# Designing a minibinder against a JAB domain-containing protein from Actinomycetes

Target sequence: MPLRINPGGFIDLLDDVRQHGQRDRETGALLLTAPGTDEVAVIALTADTGIRRRSDLFTITRPAFDSLFTYAEDAGLQVRAMIHSHRGAAFLSATDRTHGLNLRGFISAVIPDYACPSNRPDHWGWWRFNDSWIPTVPATLEESLPAPKIIKFDAEAVHDH

Starting binder: MSDKEELKELLREQLDLPDEKIDEIVEEGKKDSFPARSIMHVYFDEMGKREKFLRLLRRYIEE

The two are predicted to dock like this:
């Protein structure tokens, strides 16, 4: 089942991708759902501490993940997907494939052309892990869903956006 | 049954992994809980089982 999101749900993520991309940096975020649903309830953007950004690299350290996991656990949410950005094409690099959450059903997406990203999720690359990262369908836009809450996290804290 | 053994049983119920992998995830979980928490986030979609797993994991880490 694809993830489902309000049509304007990616606006803040895209602004974040563009701001970093205009500085020639990758960035990324995680998508959270209530357990047993595919409805995106929270988009967690990344801040600075324990986050590594380069033109060809985006990495979240264990302490930064711990902050997000604690938030999600306290809020009763699942972490279901990671989206990051690339300067050029949407693909999963060897690094992306090795250091992802390689668990069956987890979703990875890549937003290409990070200085001028498309606002259409079907222009991004989407994969689901099933023994390997297999191409999958994009998140679907659903008008009836509420907009997701936007938060920002790093190794020091979680903040409302 | 110890918290460690209860955690292993919950993982066996939710995952199709060899016992050796499950043992590793739980045994190392005291020093590095990231794998066990990642599994909870991806695989445990029923709130009651998630709450039980989280309670056991937190208690086990404190031992």
């Amino acid at each position: 089942m694809p993830l489902r999101i309000n049509p304007g749900g990616f606006i803040d993520l895209l602004d974040d991708v563009r701001q970093h991309g205009q500085r020639d940096r990758e960035t990324g975020a995680l998508l959270l759902t209530a357990p047993g649903t595919d409805e995106v309830a929270v988009i967690a953007l990344t801040a600075d501490t324990g986050i590594r950004r380069r033109s060809d690299l985006f990495t979240i350290t264990r302490p930064a993940f711990d902050s997000l996991f604690t938030y999600a656990e306290d809020a009763g949410l699942q972490v279901r997907a990671m989206i990051h950005s690339h300067r050029g094409a949407a693909f999963l690099s060897a690094t992306d494939r090795t250091h992802g959450l390689n668990l069956r059903g987890f979703i990875s997406a890549v937003i290409p052309d990070y200085a001028c990203p498309s606002n259409r999720p079907d222009h991004w690359g989407w994969w689901r892990f099933n023994d390997s990262w297999i191409p999958t369908v994009p998140a679907t836009l659903e008008e009836s869903l509420p907009a997701p809450k936007i938060i920002k996290f790093d190794a020091e804290a979680v903040h409302d956006h | 049954m110890s918290d460690k053994e209860e955690l292993k049983e919950l993982l066996r119920e939710q995952l199709d992994l060899p016992d050796e992998k499950i043992d590793e995830i739980v045994e190392e979980g005291k020093k590095d809980s990231f794998p066990a928490r990642s599994i909870m986030h991806v695989y445990f979609d029923e709130m009651g089982k998630r709450e039980k797993f989280l309670r056991l994991l937190r208690r086990y880490i404190e031992e």

Every structure and outcome here is a computed prediction, and none is a measurement.

## The contact with target Arg62

With Asp32Glu introduced, the binder's predicted affinity falls sharply. Asp32 sits in a binder loop and forms a salt bridge with target Arg62, whereas the mutant has no reliably modelled binding mode. Glutamate keeps the charge but adds a methylene group, so reach or local loop geometry probably matters here.

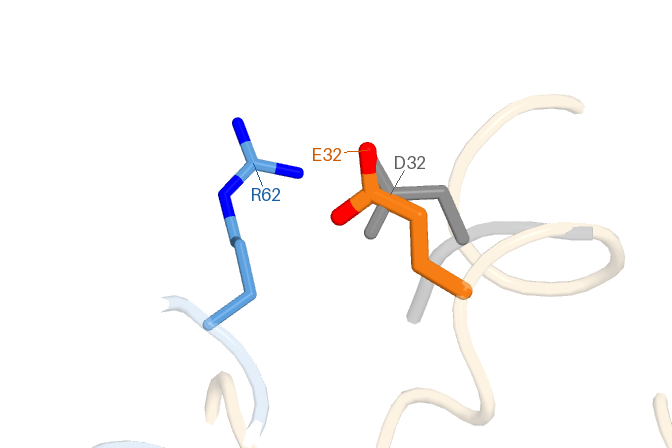
Asp32Glu is overlaid on the earlier pose, with the old side chain gray, the new one orange and target Arg62 blue. Dashes in these pictures mark polar contacts in a single prediction; the text goes by what most predictions agree on, which may be fewer bonds.

## Binder helix 3 and the residues beyond it

Following Ser38Ile and Asp45Pro, the binder is predicted to bind much more weakly than the current lead, still the starting design. Binder Ser38, in helix 3, only grazes target Phe69, Leu101 and Leu103, while the loop residue Asp45 shares a backbone hydrogen bond with target Gly36. The mutant cannot be placed with confidence. Isoleucine may crowd the interface, and proline restricts the backbone and removes its amide hydrogen, so either could be responsible.

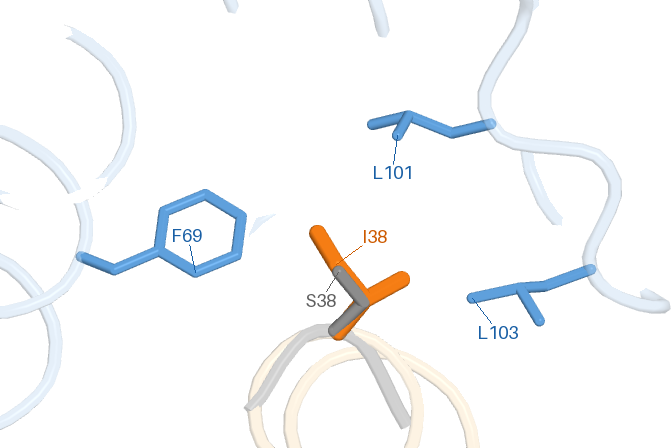
Ser38Ile is shown with target Phe69, Leu101 and Leu103.

The Val42Phe mutant shows poorer predicted binding. Val42, in binder helix 3, rests against target Leu103 and Phe106, and no dependable complex emerges with phenylalanine. Both side chains are hydrophobic, which suggests that the ring is too large or poorly shaped for this patch.

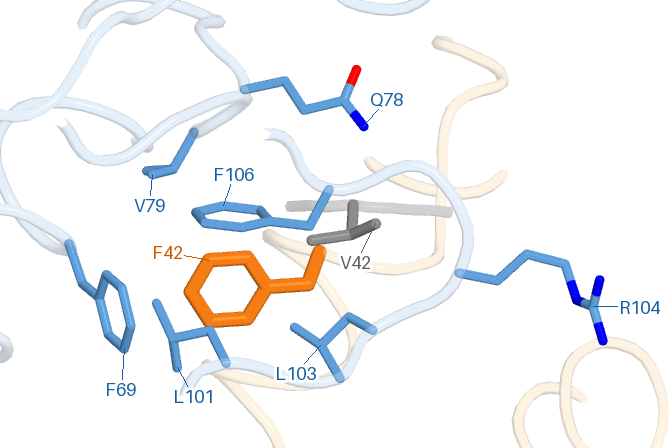
Val42Phe is shown with target residues including Leu103 and Phe106.

If Phe44Met and Arg50Val are made, the binder is expected to bind far worse. The binder's loop residue Phe44 brushes target Gln78, while Arg50, in helix 4, lies against target Pro35 and hydrogen-bonds to the backbone of target Leu77. The mutant's placement is uncertain. Valine has neither arginine's reach nor its side-chain donors, but the methionine may also contribute.

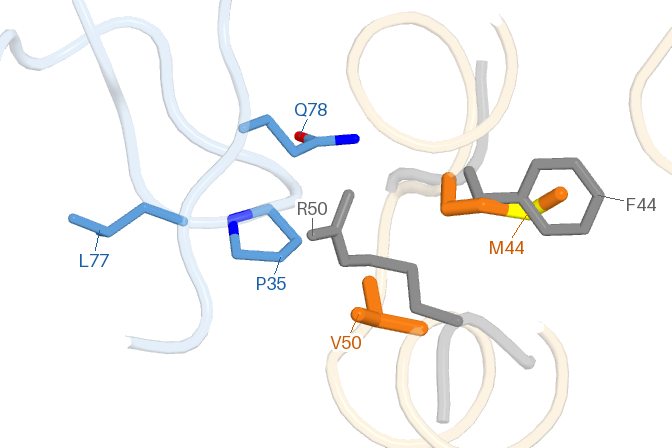
Arg50Val and Phe44Met are shown with target Pro35, Leu77 and Gln78.

The prediction for Pro35Ile with Asp45Glu is a gain in binding, and this mutant becomes the current lead. Binder position 35, in helix 3, has no persistent target contact before or after. At position 45, packing against target Gly36 replaces the backbone hydrogen bond. Elsewhere, binder His41 gains packing against target Glu73, the backbone of binder Val42 bonds to target Gln78, and binder Arg58 loses its salt bridge with target Asp74. The longer glutamate may seat the loop better, although this pair alone cannot assign the credit.

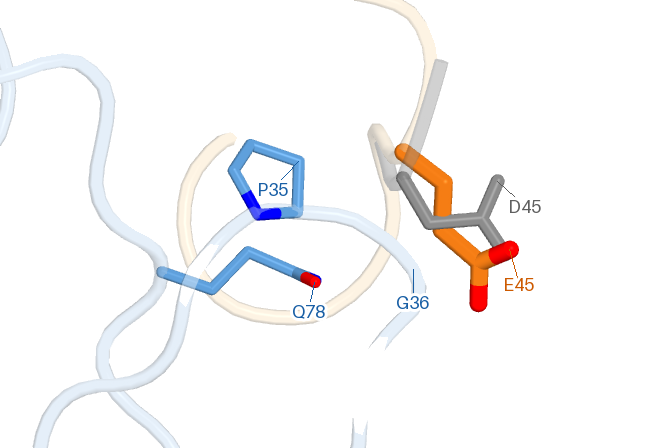
Asp45Glu is shown with target Pro35, Gly36 and Gln78.

The binder with Leu15Val and Met40Ala is predicted to bind far more tightly than the current lead, and both substitutions carry forward. Binder position 15, in a loop, makes no lasting target contact with either side chain. Met40, in helix 3, leans on target Glu73, a contact that alanine gives up.

Binder His41 and Arg50 gain hydrogen bonds to the backbones of target Phe69 and Ala72, respectively. His41 also loses contacts with target Ala72 and Gln78, and binder Arg37 loses its hydrogen bond to target Thr70. Removing methionine's bulk may let the helix settle differently, but an indirect effect of Val15 remains possible.

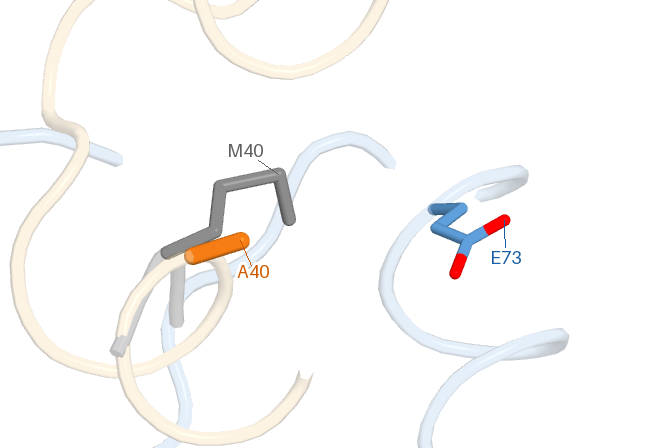
Met40Ala is shown with target Glu73.

## The target's acidic helix and nearby loops

With Arg37Ile introduced, computed affinity drops steeply. Arg37, in binder helix 3, forms salt bridges with target Asp66 and Glu73 and lies against target Phe69. Isoleucine keeps only the Phe69 contact, and binder His41 also loses its hydrogen bond to target Glu73 and its packing against target Val79. Nonpolar contact alone appears unable to replace the charge pairing.

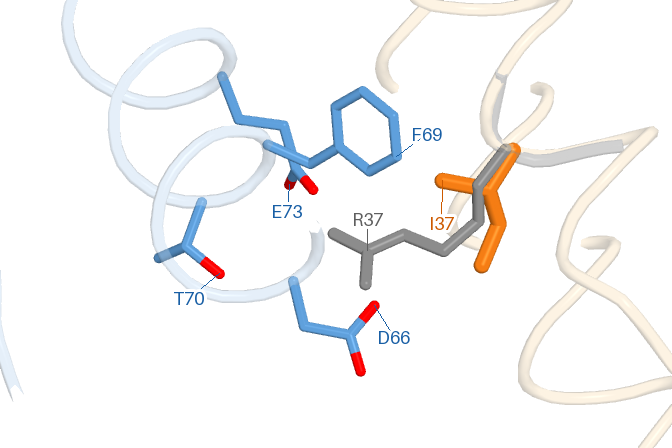
Arg37Ile is shown with target Asp66, Phe69, Thr70 and Glu73.

Following Arg37Thr and Glu45Ala, modelled binding is much weaker, and no convincing complex forms. Threonine is short and neutral, so it cannot reproduce the salt bridges to target Asp66 and Glu73. Alanine trims the binder residue that rests on target Gly36. The preceding mutant makes the missing arginine a likely cause, without clearing the alanine.

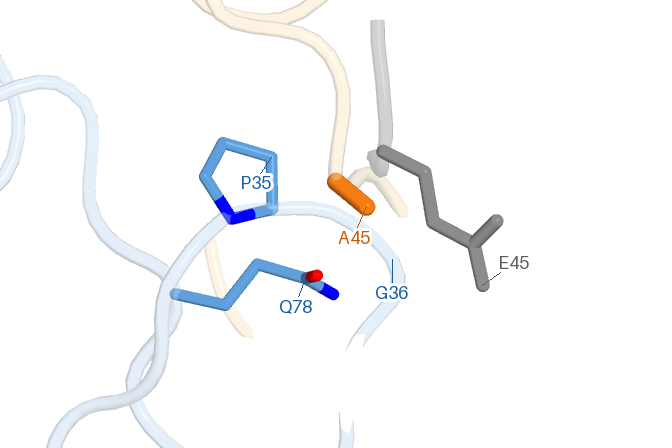
Glu45Ala is overlaid on the earlier pose with target Pro35, Gly36 and Gln78.

The mutant carrying Tyr43Phe and Phe44Leu shows far poorer predicted binding, with no trustworthy pose. Tyr43, in binder helix 3, lies against target Leu103 and Arg104 and hydrogen-bonds to the Arg104 backbone. Phenylalanine keeps the ring but lacks the hydroxyl for that bond. This may explain the loss, though leucine at 44 could also disturb the binder loop beside target Gln78.

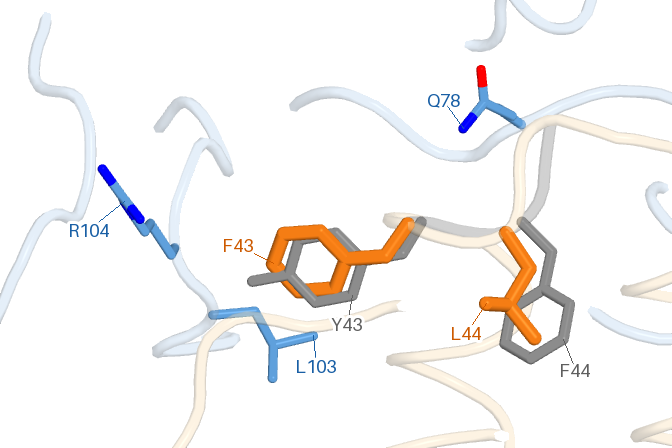
Tyr43Phe and Phe44Leu are shown with target Gln78, Leu103 and Arg104.

If Arg37Lys and Ser38Ala are made, the binder is expected to bind much worse, and its position on the target becomes uncertain. Lysine keeps the positive charge, but its single amino group may not span target Asp66 and Glu73 as arginine's broad guanidinium does. Alanine also removes the serine hydroxyl near target Phe69, Leu101 and Leu103, so the effects cannot be separated.

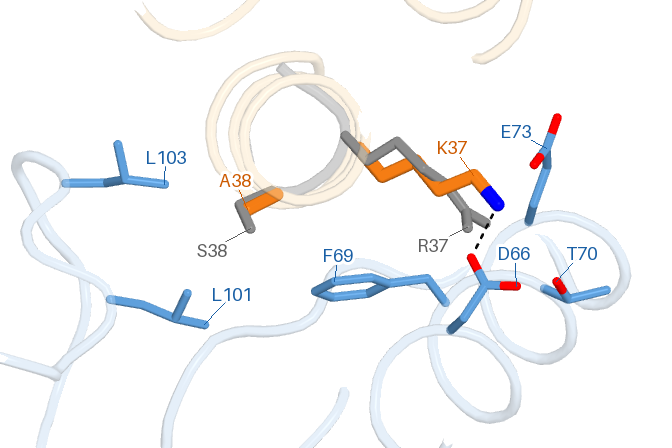
Arg37Lys and Ser38Ala are shown with target residues including Asp66, Phe69, Glu73 and Leu103.

## The binder loop beside target Gly36

The prediction for Glu45Asp is a large loss of binding. Both binder residues pack against target Gly36, so the contacts do not explain the difference. Still, this reversion isolates position 45: glutamate is favored in the current lead, and it plausibly helped when it arrived with Pro35Ile.

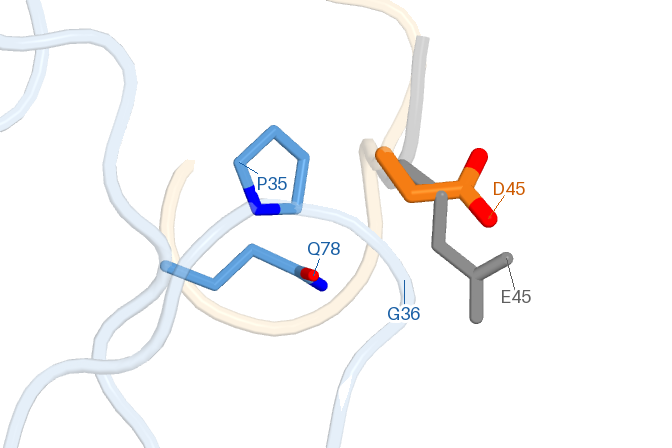
Glu45Asp is shown with target Pro35, Gly36 and Gln78.

The binder with Glu27Asp and Glu45Pro is expected to bind far less tightly than the current lead. Position 27, in binder helix 2, has no consistent target contact in either form, while proline shifts the packing of residue 45 from target Gly36 to target Pro35. Binder Met47 loses its own contact with that residue, and binder His41 loses hydrogen bonds to the backbones of target Phe69 and Val79. New contacts from binder Asp16, Arg37 and His41 to target Arg104, Thr70 and Ala72, respectively, apparently do not compensate. Proline may distort the loop, though Asp27 could also weaken its helix.

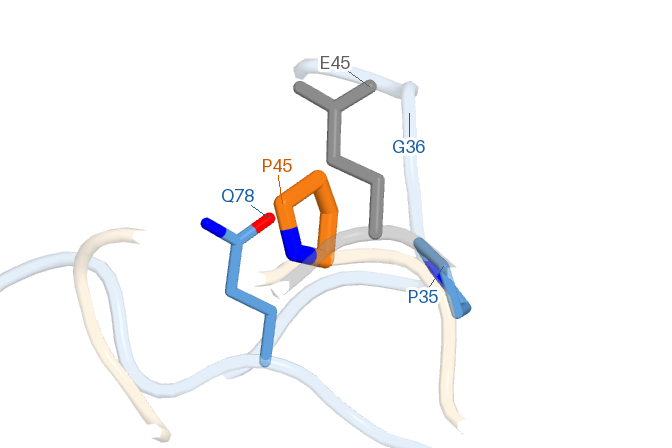
Glu45Pro is shown with target Pro35, Gly36 and Gln78.

## Packing along binder helices 3 and 4

With Phe34Glu and Leu54Lys introduced, predicted affinity falls sharply, and the binder finds no reliable placement. Phe34, in binder helix 3, nestles against target Arg62, Phe65, Phe69 and Leu101, while Leu54, in helix 4, contacts target Glu73. Each new charge has an opposite charge nearby, but burying a carboxylate in a largely nonpolar patch is probably costly. Lysine's share of the loss is unknown.

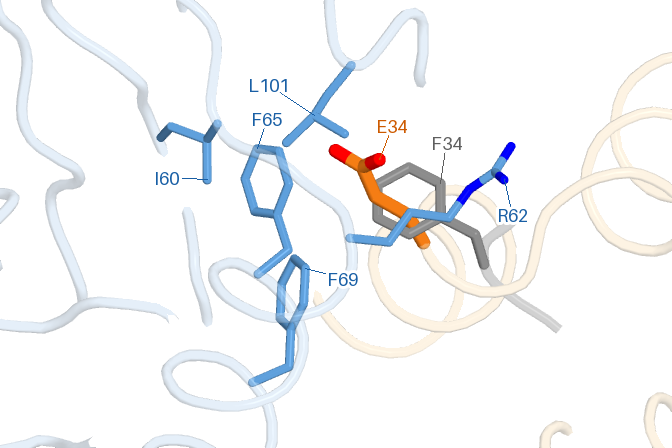
Phe34Glu is shown with target Ile60, Arg62, Phe65, Phe69 and Leu101.

Following Met47Phe, the binder is predicted to bind much more weakly. Either side chain at this helix 4 position touches target Pro35 and Gly76, and the differences lie elsewhere. Binder His41 trades hydrogen bonds to the backbones of target Phe69 and Val79 for contacts with target Ala72 and Gln78. Binder Glu45 loses its packing against target Gly36, while binder Arg37 gains a bond to target Thr70. The rigid ring may displace neighbors that flexible methionine accommodates.

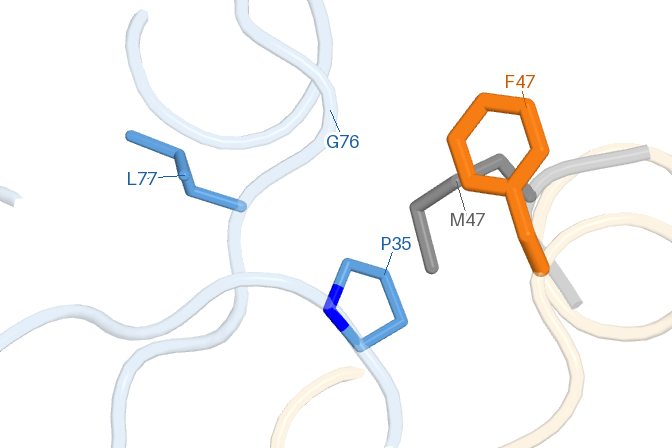
Met47Phe is shown with target Pro35, Gly76 and Leu77.

The mutant carrying His41Phe and Glu45Pro shows far poorer computed binding and no well-defined complex. Binder His41 fits against target Phe69, Glu73 and Val79, with hydrogen bonds to Glu73 and the backbones of the other two. Phenylalanine cannot supply the imidazole's hydrogen bonds. However, proline at 45 also appears in two earlier losing pairs, so the histidine's importance remains an inference.

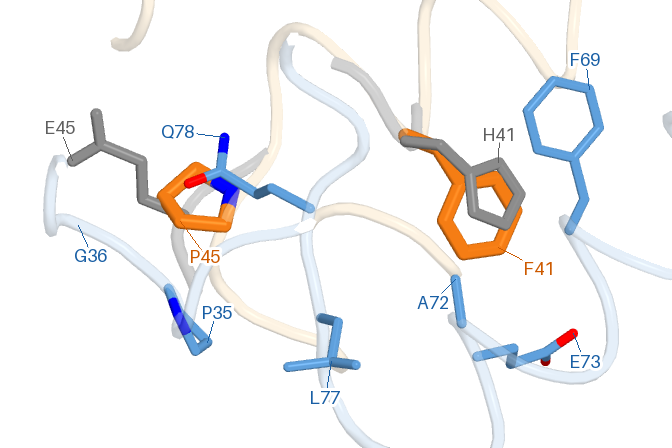
His41Phe and Glu45Pro are shown with target residues including Gly36, Phe69 and Glu73.

If Arg50Phe is made, the binder is expected to bind better, and this mutant becomes the current lead. Binder Arg50 hydrogen-bonds to the backbones of target Ala72 and Leu77, whereas phenylalanine lies against target Pro35, Leu77 and Gln78. Binder Arg37 regains its bond to target Thr70, and target Gln78 gains contacts with binder Ala40 and His41 while losing its bond to binder Val42. His41 also gives up its bond to target Phe69 and its backbone-to-backbone bond with target Val79. Broad packing seems to suit this site, and the small valine tried earlier may have been unable to provide it.

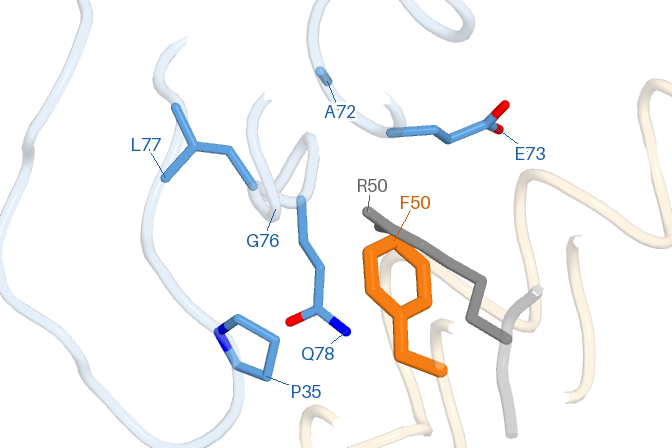
Arg50Phe is shown with target residues including Pro35, Ala72, Leu77 and Gln78.

## The target loop around Leu103

The prediction for Ser38Glu with Tyr43Gln is a large loss of binding, with no credible bound arrangement. Glutamate at binder position 38 would bring a charge toward the nonpolar target residues Phe69, Leu101 and Leu103. Glutamine at 43 can still form hydrogen bonds but lacks the ring that covers target Leu103 and Arg104. Either substitution could account for the result.

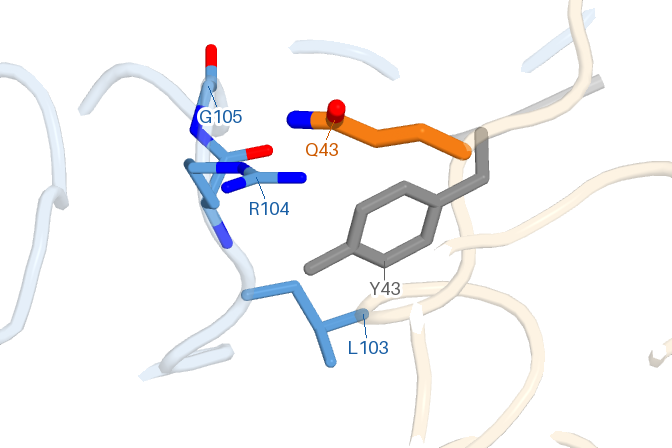
Tyr43Gln is overlaid on the earlier pose with target Leu103, Arg104 and Gly105.

## The whole interface

The best design carries Leu15Val, Pro35Ile, Met40Ala, Asp45Glu and Arg50Phe. It is predicted to bind far better than the starting binder, and its interface is modelled with confidence.

Best design: MSDKEELKELLREQVDLPDEKIDEIVEEGKKDSFIARSIAHVYFEEMGKFEKFLRLLRRYIEE

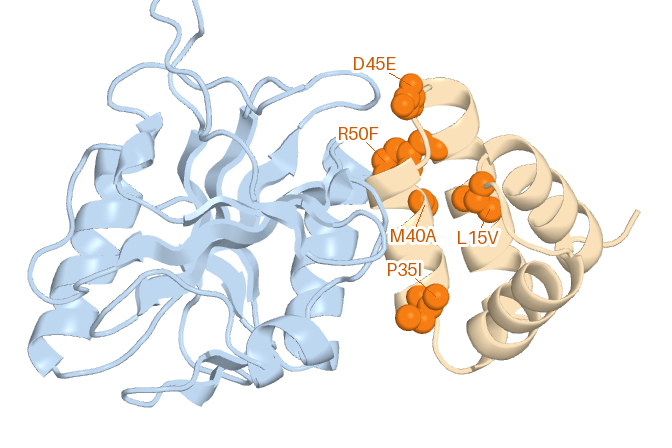
The final complex shows the target in pale blue and the binder in pale orange, with side chains that differ from the start as orange spheres.

The predictions favor a binder whose helix 3 offers both polar and nonpolar contacts. Arginine at 37 pairs with target Asp66 and Glu73, and histidine at 41 combines packing with hydrogen bonds around target Glu73 and Val79. Phenylalanine at 34 covers target Phe65 and Phe69, a compact valine at 42 meets target Leu103, and tyrosine at 43 reaches the backbone of target Arg104. Serine at 38 and alanine at 40 keep the intervening positions small. Of these positions, only 37 and 42 are tested by single substitutions.

Around that helix, the predictions favor aspartate at 32 for target Arg62, glutamate at 45 beside target Gly36, and a flexible methionine at 47 with an aromatic ring at 50 against target Pro35. Binder Leu54 and Arg58 complete the contact with target Glu73 and Asp74. The predictions argue against replacing Arg37, placing phenylalanine at 42 or 47, and treating aspartate and glutamate as interchangeable. More tentatively, since the evidence comes from paired substitutions, they disfavor proline at 45 and negative charges at 34 or 38.